Mutating a minibinder against a cytidyltransferase-like domain-containing protein

The target was a cytidyltransferase-like domain-containing protein from Actinomycetes.

Target sequence: MHRTASEQIHDDQKNNPSQTVTGYVSGVFDMFHIGHLNIILQARQHCDRLIVGVVSDDVVRNVKGKSPVIPLDERMAIVQHLAAVDEVVVDAHADKFDSWKELRFDVIFKGDDWQNAPKGRKLEEDLRGVGARVAYFPYTRHTSSTLLREVLSKLAATPIQPLPDENRTPAEACTHCGHDITTPHEVSA

Starting binder sequence: MSKEEKLKLLRKELRKHEVALKFLSDFQEEYAANLAYLRRERQEAREETGDQDEIAEYSREIKRTLEGMEWAAKEKAETQKEYAETERKIKELQ

The two are predicted to dock like this:
């Protein structure tokens, strides 16, 4: 009962976690949207196990000057419920080589805004030295936290008009316009 | 380190190179399609609106796309060489 070297190699790959390619995605994941999901799904197609790091509030504040809108625990919970994600961690590191020291991933996925930038080149060099690599994805240009903040800023600068009094017909139960601050309409019948 | 342990590490490296080569090929295909799209959109902006800010934005996106394609070509060539070297080392140990 002798197994060939080919069969032995195949079984080792199948049953040996050391041959698993571990991918890492790090992001703020604030106000989670389809652009965030697409990056995670693309990353999952290019690794065997996917770790997602959710950037801590301190790191975001140091890098962007503002805190995230959604609390860290909630951002992590949303990401953890994605079927493509095998593990969620807090990423408290501005330098992603420190993230590698902690997590020992084989590939980190970054948006292409890092490509050909000094930070991206340094990360590529650091990771190459330890047998890991950077993979760049096109970052979604039409949906981003920057664009969403611009829209929210314009909305916050627009005065909110008071809702009409109880003479208004109860036309819609639509929650989009459901900031009805008036007293209960049902009672006024 | 035993011969078996060395072979396990080399096979992990080969797997990592395989995954990277597939990623780089997918990257090249996506960027080529995006380049064609951006060039078409820039030409339409020139012909229909003449909006210089819009045209300049497409030009910046085209430049970034071309730079990404150059990066991918260099990385793919390096990874192909690493794959071949890893294969050679495995054959030497067998």
């Amino acid at each position: 009962m002798h197994r060939t070297a080919s069969e032995q190699i195949h079984d080792d790959q199948k049953n040996n976690p050391s041959q698993t390619v571990t991918g890492y995605v790090s992001g703020v994941f604030d106000m989670f949207h389809i652009g965030h999901l697409n990056i995670i799904l693309q990353a999952r197609q290019h690794c065997d196990r996917l770790i997602v790091g959710v950037v801590s509030d301190d790191v975001v504040r140091n890098v962007k000057g503002k805190s995230p809108v959604i609390p860290l625990d909630e951002r992590m919970a949303i990401v953890q419920h994605l079927a493509a994600v095998d593990e969620v961690v807090v990423d408290a590191h501005a330098d992603k080589f420190d993230s590698w020291k902690e997590l020992r991933f084989d590939v980190i996925f970054k948006g292409d805004d890092w490509q050909n930038a000094p930070k991206g080149r340094k990360l590529e060099e650091d990771l190459r030295g330890v047998g890991a690599r950077v993979a760049y994805f096109p970052y979604t240009r039409h949906t981003s936290s920057t664009l969403l903040r611009e829209v929210l800023s314009k909305l916050a600068a627009t005065p909110i008009q008071p809702l009409p009094d109880e003479n208004r017909t109860p036309a819609e139960a639509c929650t989009h316009c459901g900031h009805d601050i008036t007293t209960p309409h049902e009672v006024s019948a | 380190m035993s011969k078996e342990e060395k072979l396990k590490l080399l096979r992990k490296e080969l797997r990592k190179h395989e995954v990277a080569l597939k990623f780089l090929s997918d990257f090249q295909e996506e960027y080529a399609a995006n380049l064609a799209y951006l060039r078409r959109e820039r030409q339409e902006a020139r012909e229909e609106t003449g909006d210089q800010d819009e045209i300049a934005e497409y030009s910046r996106e085209i430049k970034r796309t071309l730079e990404g394609m150059e990066w991918a070509a260099k990385e793919k060539a390096e990874t192909q060489k690493e794959y071949a070297e890893t294969e050679r080392k495995i054959k030497e140990l067998q």

All structures and outcomes below are computational predictions, and none has been tested in the lab.

The first candidate carried the binder mutation V19I, which was predicted to impair binding. Val19, in the binder's first helix, rested against the target's Val21 and His46, and isoleucine kept both partners while adding a carbon. Elsewhere, binder Phe27 reached target Pro138, and binder Glu75 lost its salt bridge to target Arg133. The local contacts did not explain the decline, and valine stayed.

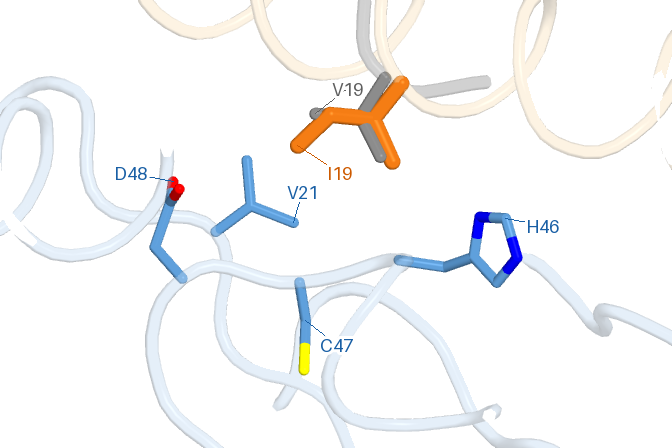
V19I beside target Val21 and His46, with the old side chain in gray, the new one in orange and target residues in blue. Throughout, dashed lines are the polar contacts of just the one model drawn; some don't hold up in repeat predictions, and the text doesn't count them.

Y31I and E67R, one in each helix, were together computed to be highly unfavorable. Binder Tyr31 had hydrogen-bonded to target Asp112 and leaned on Pro138, while binder Glu67 had grazed target Asn116. In a shifted pose, the isoleucine met target Leu152, the arginine brushed target Ala156, and binder Val19 left target His46. Neither mutation could be blamed alone, and both were dropped.

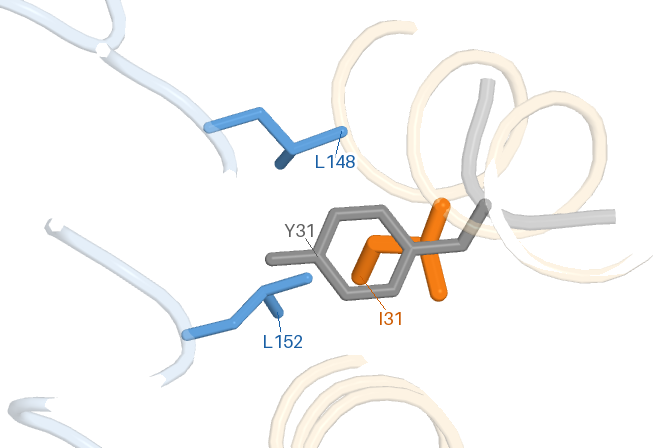
Y31I near target Leu148 and Leu152, with the old binder laid onto the new pose.

Y31S was predicted to improve binding. Serine gave up the hydrogen bond to target Asp112 and hardly reached Pro138, but the pose shifted and the first helix gained contacts. Binder His17 hydrogen-bonded to target Arg133, binder Phe23 met target Phe109, and binder Phe27 met target Phe137. A small side chain may have let the helix settle more comfortably. This became the best design so far.

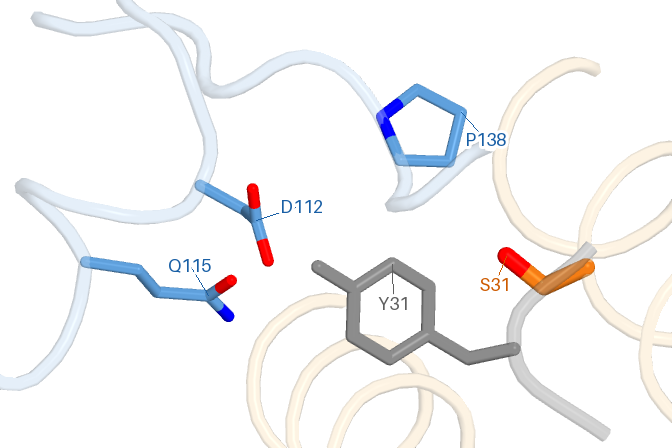
Y31S with target Asp112, Gln115 and Pro138.

With E57Y added to that design, predicted affinity fell steeply. Glu57, in the binder's second helix, had only skimmed target Arg141, and tyrosine found no lasting partner. However, binder Glu61 lost its hydrogen bond to target Tyr139 and its salt bridge to Arg141, and binder Asn34 let go of the Tyr139 backbone. The bulky ring may have disturbed the fit against this target loop indirectly. It was not kept.

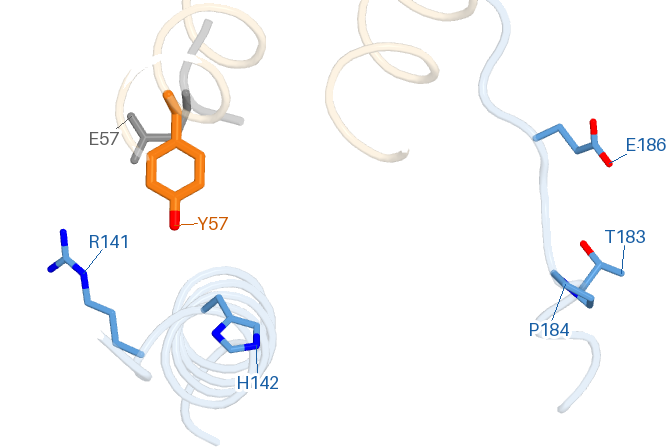
E57Y with target Arg141, His142 and Glu186.

R64F, also in the second helix, was expected to hurt badly. Binder Arg64 had formed a salt bridge with target Asp112 while lying against Tyr139. Phenylalanine preserved the contact with the tyrosine but offered the aspartate no charge, a likely part of the cost. Binder His17 and Glu82 also lost their links to target Arg133. The arginine was retained.

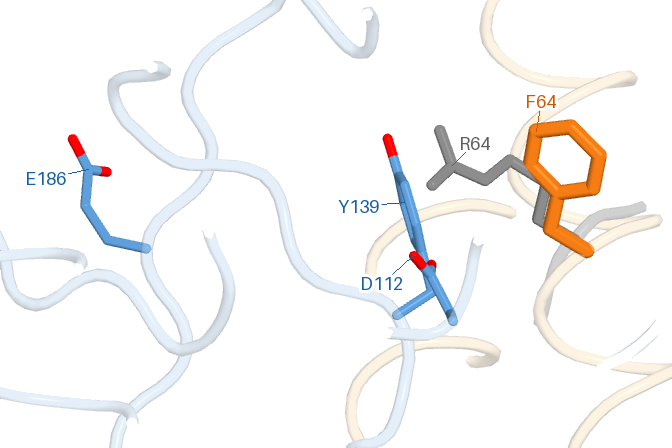
R64F with target Asp112 and Tyr139.

Next came F23N, which was predicted to be very harmful. From the binder's first helix, Phe23 had nestled among target His46, Phe109, Ala135 and Tyr136. With asparagine, the binder could not be placed reliably on the target. A short polar amide was probably a poor substitute for a ring on this largely aromatic patch, and the candidate was set aside.

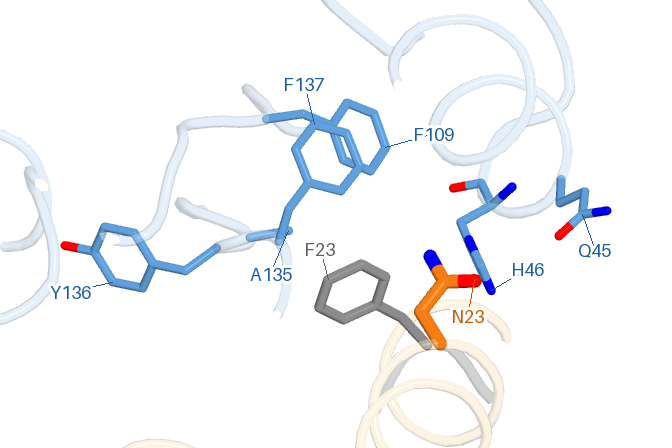
F23N laid onto the earlier design's pose, near target His46, Phe109, Ala135 and Tyr136.

Combining V19H with R64N was predicted to impair binding severely. The binder's valine had covered target Val21 and His46, and its arginine had engaged target Asp112 and Tyr139. The candidate had no dependable pose from which to read new contacts. A polar ring at the first site, a missing charge at the second, or both could have been responsible. Neither mutation went forward.

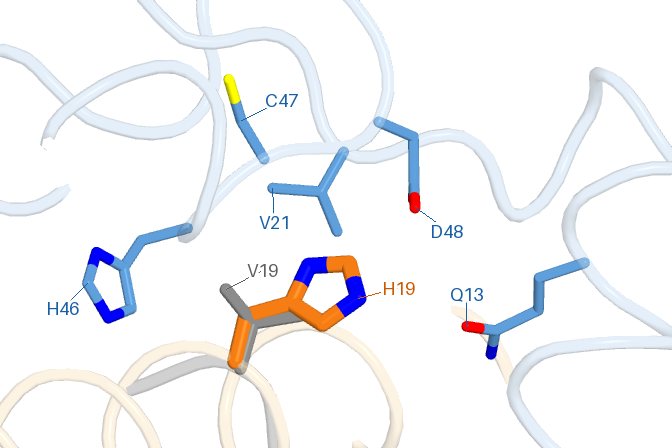
V19H laid onto the earlier design's pose, near target Val21 and His46.

The pair K16M and W71S was computed to be unfavorable. In the first helix, methionine still lay against target Asp106 but could not replace the hydrogen bond from binder Lys16 to the backbone of target Gly131. In the second, binder Trp71 had spanned target Gln115, Ala135 and Tyr136, whereas serine scarcely reached Gln115. Hydrogen bonds from binder Glu61 and Glu67 disappeared too. Either mutation could have carried the cost, and both were discarded.

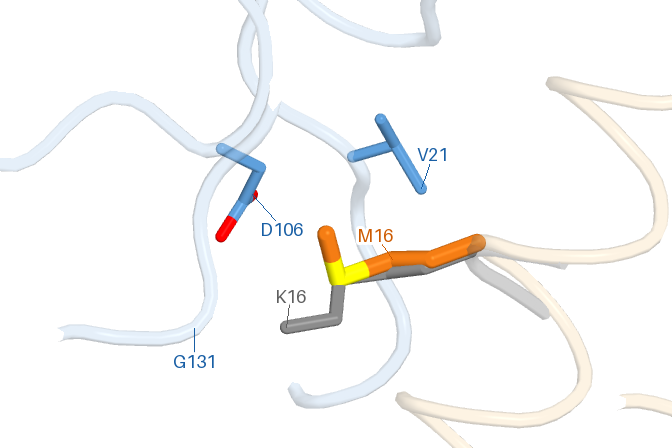
K16M with target Val21, Asp106 and Gly131.

A20Y made predicted affinity rise. Ala20, in the binder's first helix, had touched only target Arg133. Tyrosine stretched along the target strand over Arg133, Val134 and Ala135 and hydrogen-bonded to the Val134 backbone, so its broad ring and polar tip both seemed to suit the site. Binder Glu75 and Glu82 gained salt bridges to target Arg128, while binder His17 and Thr79 lost hydrogen bonds to target Arg133. A20Y joined Y31S in the best design so far.

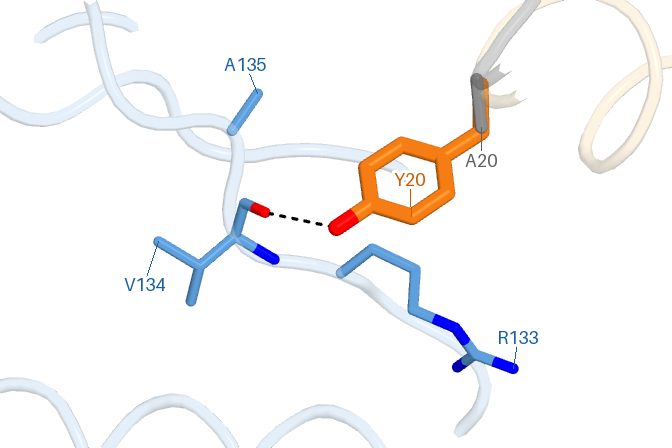
A20Y with target Arg133, Val134 and Ala135.

On that background, F23M was expected to hurt. Methionine held on to target His46 and Ala135 but missed Tyr136, and the binder's neighboring Tyr20 slipped off target Ala135. A flexible hydrophobic chain apparently did only part of the job of a flat aromatic ring, so phenylalanine remained.

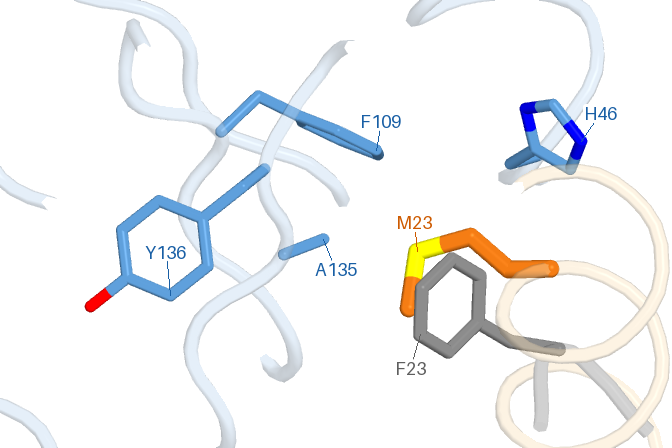
F23M with target His46, Phe109, Ala135 and Tyr136.

F23E, at the same position, was computed to be strongly unfavorable. The binder adopted a different pose, with the glutamate lying against target Leu37, Leu82 and Ala83 and hydrogen-bonding to the backbone of Ala83 and Ala84. Burying a charge against the usual partners, target His46, Ala135 and Tyr136, was probably too costly. The mutation was rejected.

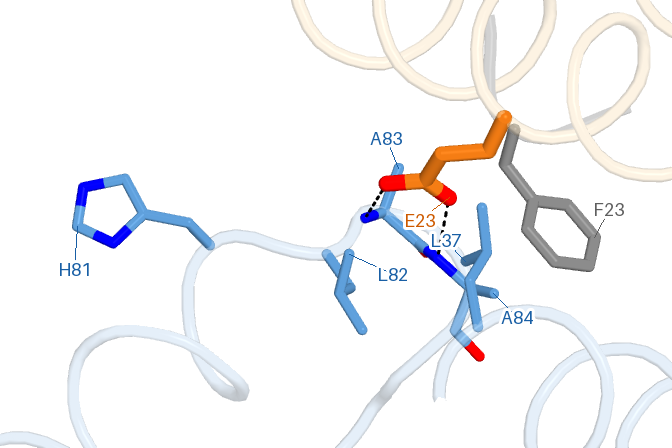
F23E near target Leu37, Leu82, Ala83 and Ala84, with the old binder laid onto the new pose.

V19I was then tried with binder Ser31 and Tyr20 in place, and was predicted to be harmless, though no gain. Like valine, isoleucine sat against target Val21 and His46, while binder Tyr20 lost its packing against target Val134. Given the first candidate, tolerance for the extra carbon seemed to depend on the surrounding interface. Valine was kept.

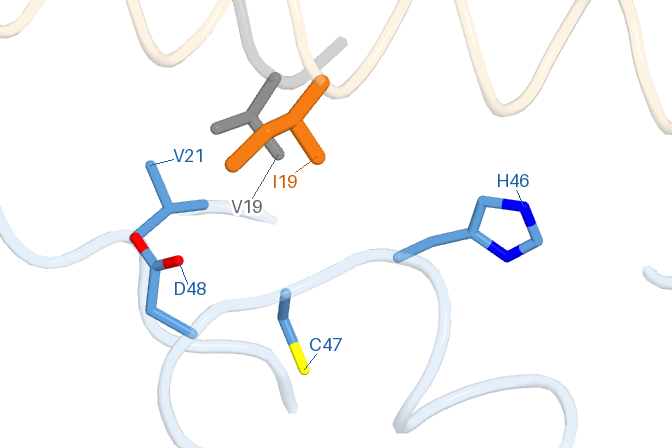
V19I with target Val21, His46, Cys47 and Asp48.

K12R and F27S, both in the first helix, were together predicted to be helpful. Arginine kept the lysine's salt bridge to target Asp106 and its hydrogen bond to the backbone of target Thr20. It lost touch with target Gln19 but bonded to the Ser18 backbone as well, as its forked tip allows. Binder Phe27 had covered target Tyr136, Phe137 and Pro138, of which serine retained only Pro138.

Meanwhile, binder Phe23 picked up target Phe109 and Phe137, and binder Glu30 hydrogen-bonded to target Gln42. Removing one ring may have made room for another, but neither mutation was tested alone, so the credit could not be divided. Both entered the best design so far.

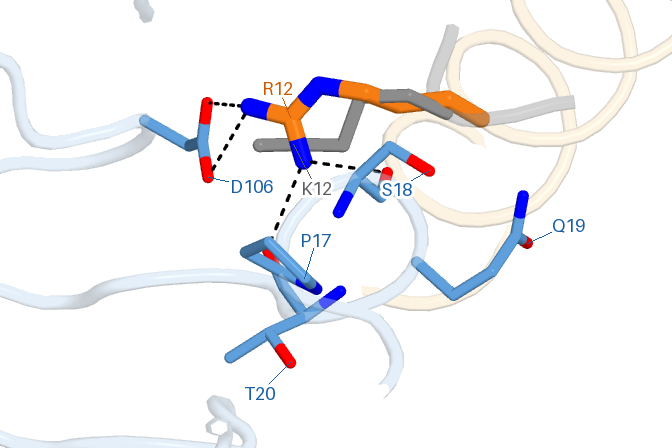
K12R with target Ser18, Gln19, Thr20 and Asp106.

K8E with L38M left predicted affinity about where it was. Early in the binder's first helix, Lys8 had rested on target Ser18, and glutamate added a hydrogen bond to that contact. Further along, binder Leu38 had no stable partner, and methionine just brushed target Tyr139. These contacts may have been too peripheral to matter, and the pair was not adopted.

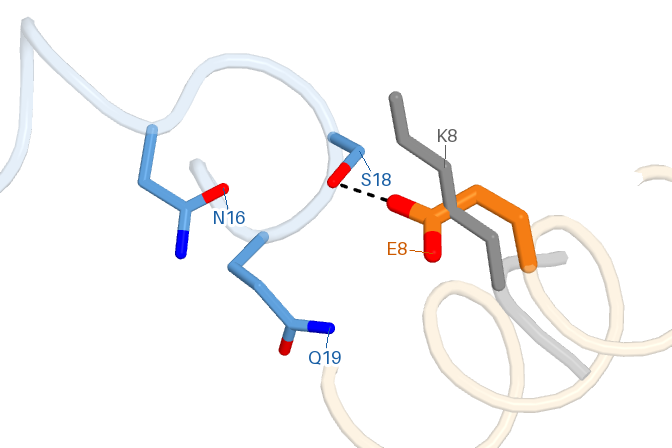
K8E with target Asn16, Ser18 and Gln19.

R11N was computed to be neutral. Arg11, in the binder's first helix, made only glancing contact with target Gln19, and asparagine did the same. Neither length nor positive charge appeared to contribute much there, and the design was left as it was.

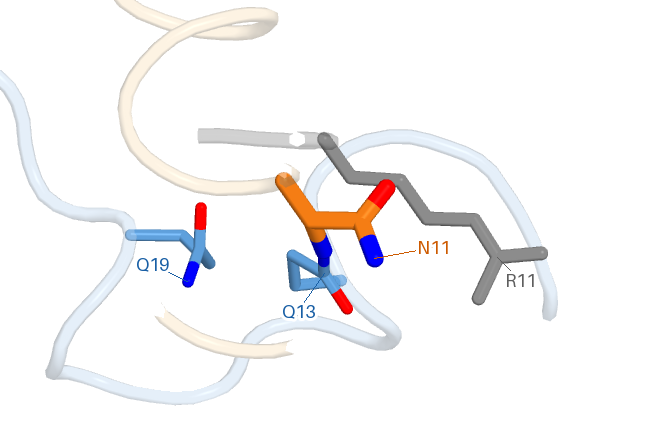
R11N with target Gln13 and Gln19.

The charge reversal E57R was expected neither to help nor to hurt. The binder glutamate's faint contact with target Arg141 vanished, and arginine found no regular partner. Binder Glu61 also lost its packing and salt bridge with Arg141, which suggested that losing this bridge was not enough to explain the E57Y result. Glu57 stayed.

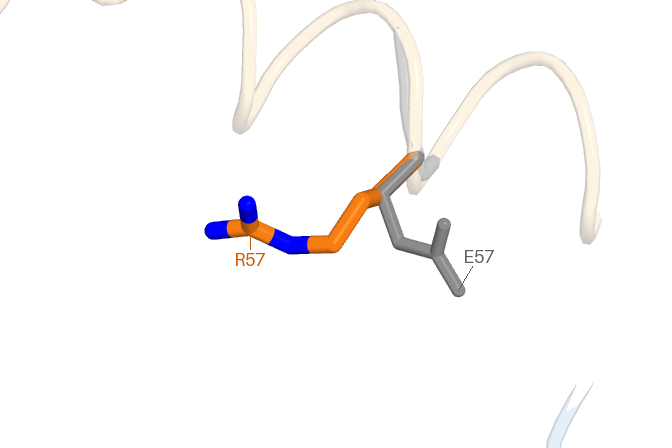
E57R with the old binder laid onto the new pose and no target residue close enough to be drawn.

R11L made little difference to predicted affinity. Leucine only grazed target Gln19, as arginine and asparagine had. With charged, polar and hydrophobic side chains all faring alike, this binder position seemed to lie at the fringe of the interface. The mutation was not carried forward.

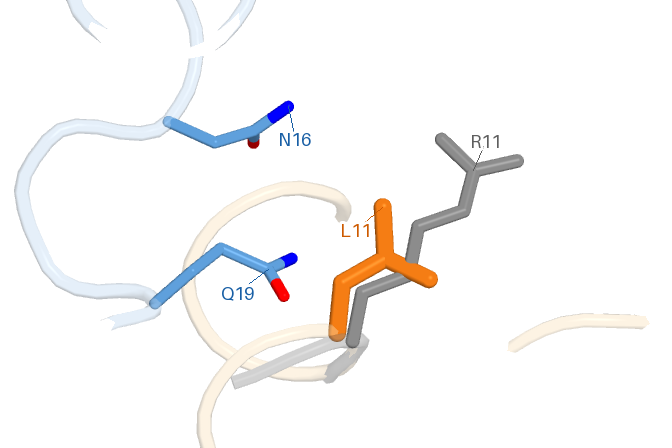
R11L with target Asn16 and Gln19.

The best design overall carried K12R, A20Y, F27S and Y31S. It was predicted to bind far better than the starting design, and its interface was modelled with confidence.

Final binder sequence: MSKEEKLKLLRRELRKHEVYLKFLSDSQEESAANLAYLRRERQEAREETGDQDEIAEYSREIKRTLEGMEWAAKEKAETQKEYAETERKIKELQ

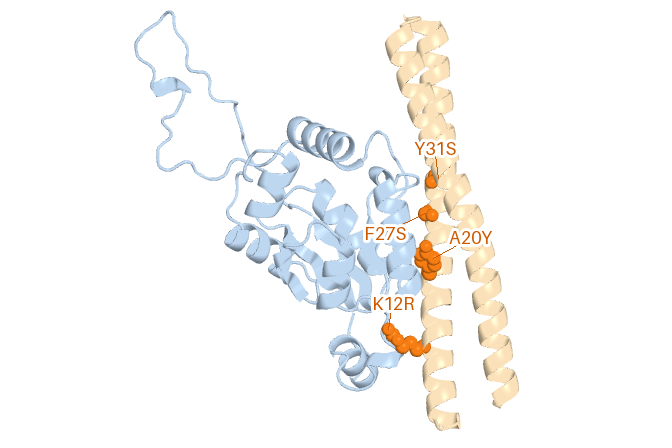
The final complex, with the target in pale blue, the binder in pale orange and the side chains that differ from the start as orange spheres.

Against this target, the predictions favored a first helix built around two aromatic residues. Binder Phe23 lay among target His46, Phe109 and Ala135 through Phe137, and binder Tyr20 ran along the target strand from Arg133 to Ala135. Beside them, valine was sufficient at binder position 19. Small side chains were favored further along, with serine at 31 and also at 27, although the latter was only tested together with K12R.

Polar contacts surrounded this center in the favored design. Binder Arg12 and Lys16 paired with target Asp106 and hydrogen-bonded to the target backbone. On the second helix, binder Arg64 paired with target Asp112, binder Glu61 bonded to target Tyr139, and binder Glu75 and Glu82 met target Arg128. Binder Trp71 added a broad surface against target Gln115, Glu124 and Tyr136, though its contribution was never isolated.

The predictions argued against replacing binder Phe23, above all with a polar or charged residue, and against phenylalanine at 64 or tyrosine at 57. They also disfavored giving up Lys16 and Trp71 together, as well as the pairs Y31I with E67R and V19H with R64N. Binder positions 8, 11 and 38 tolerated the mutations tried but offered no predicted gain.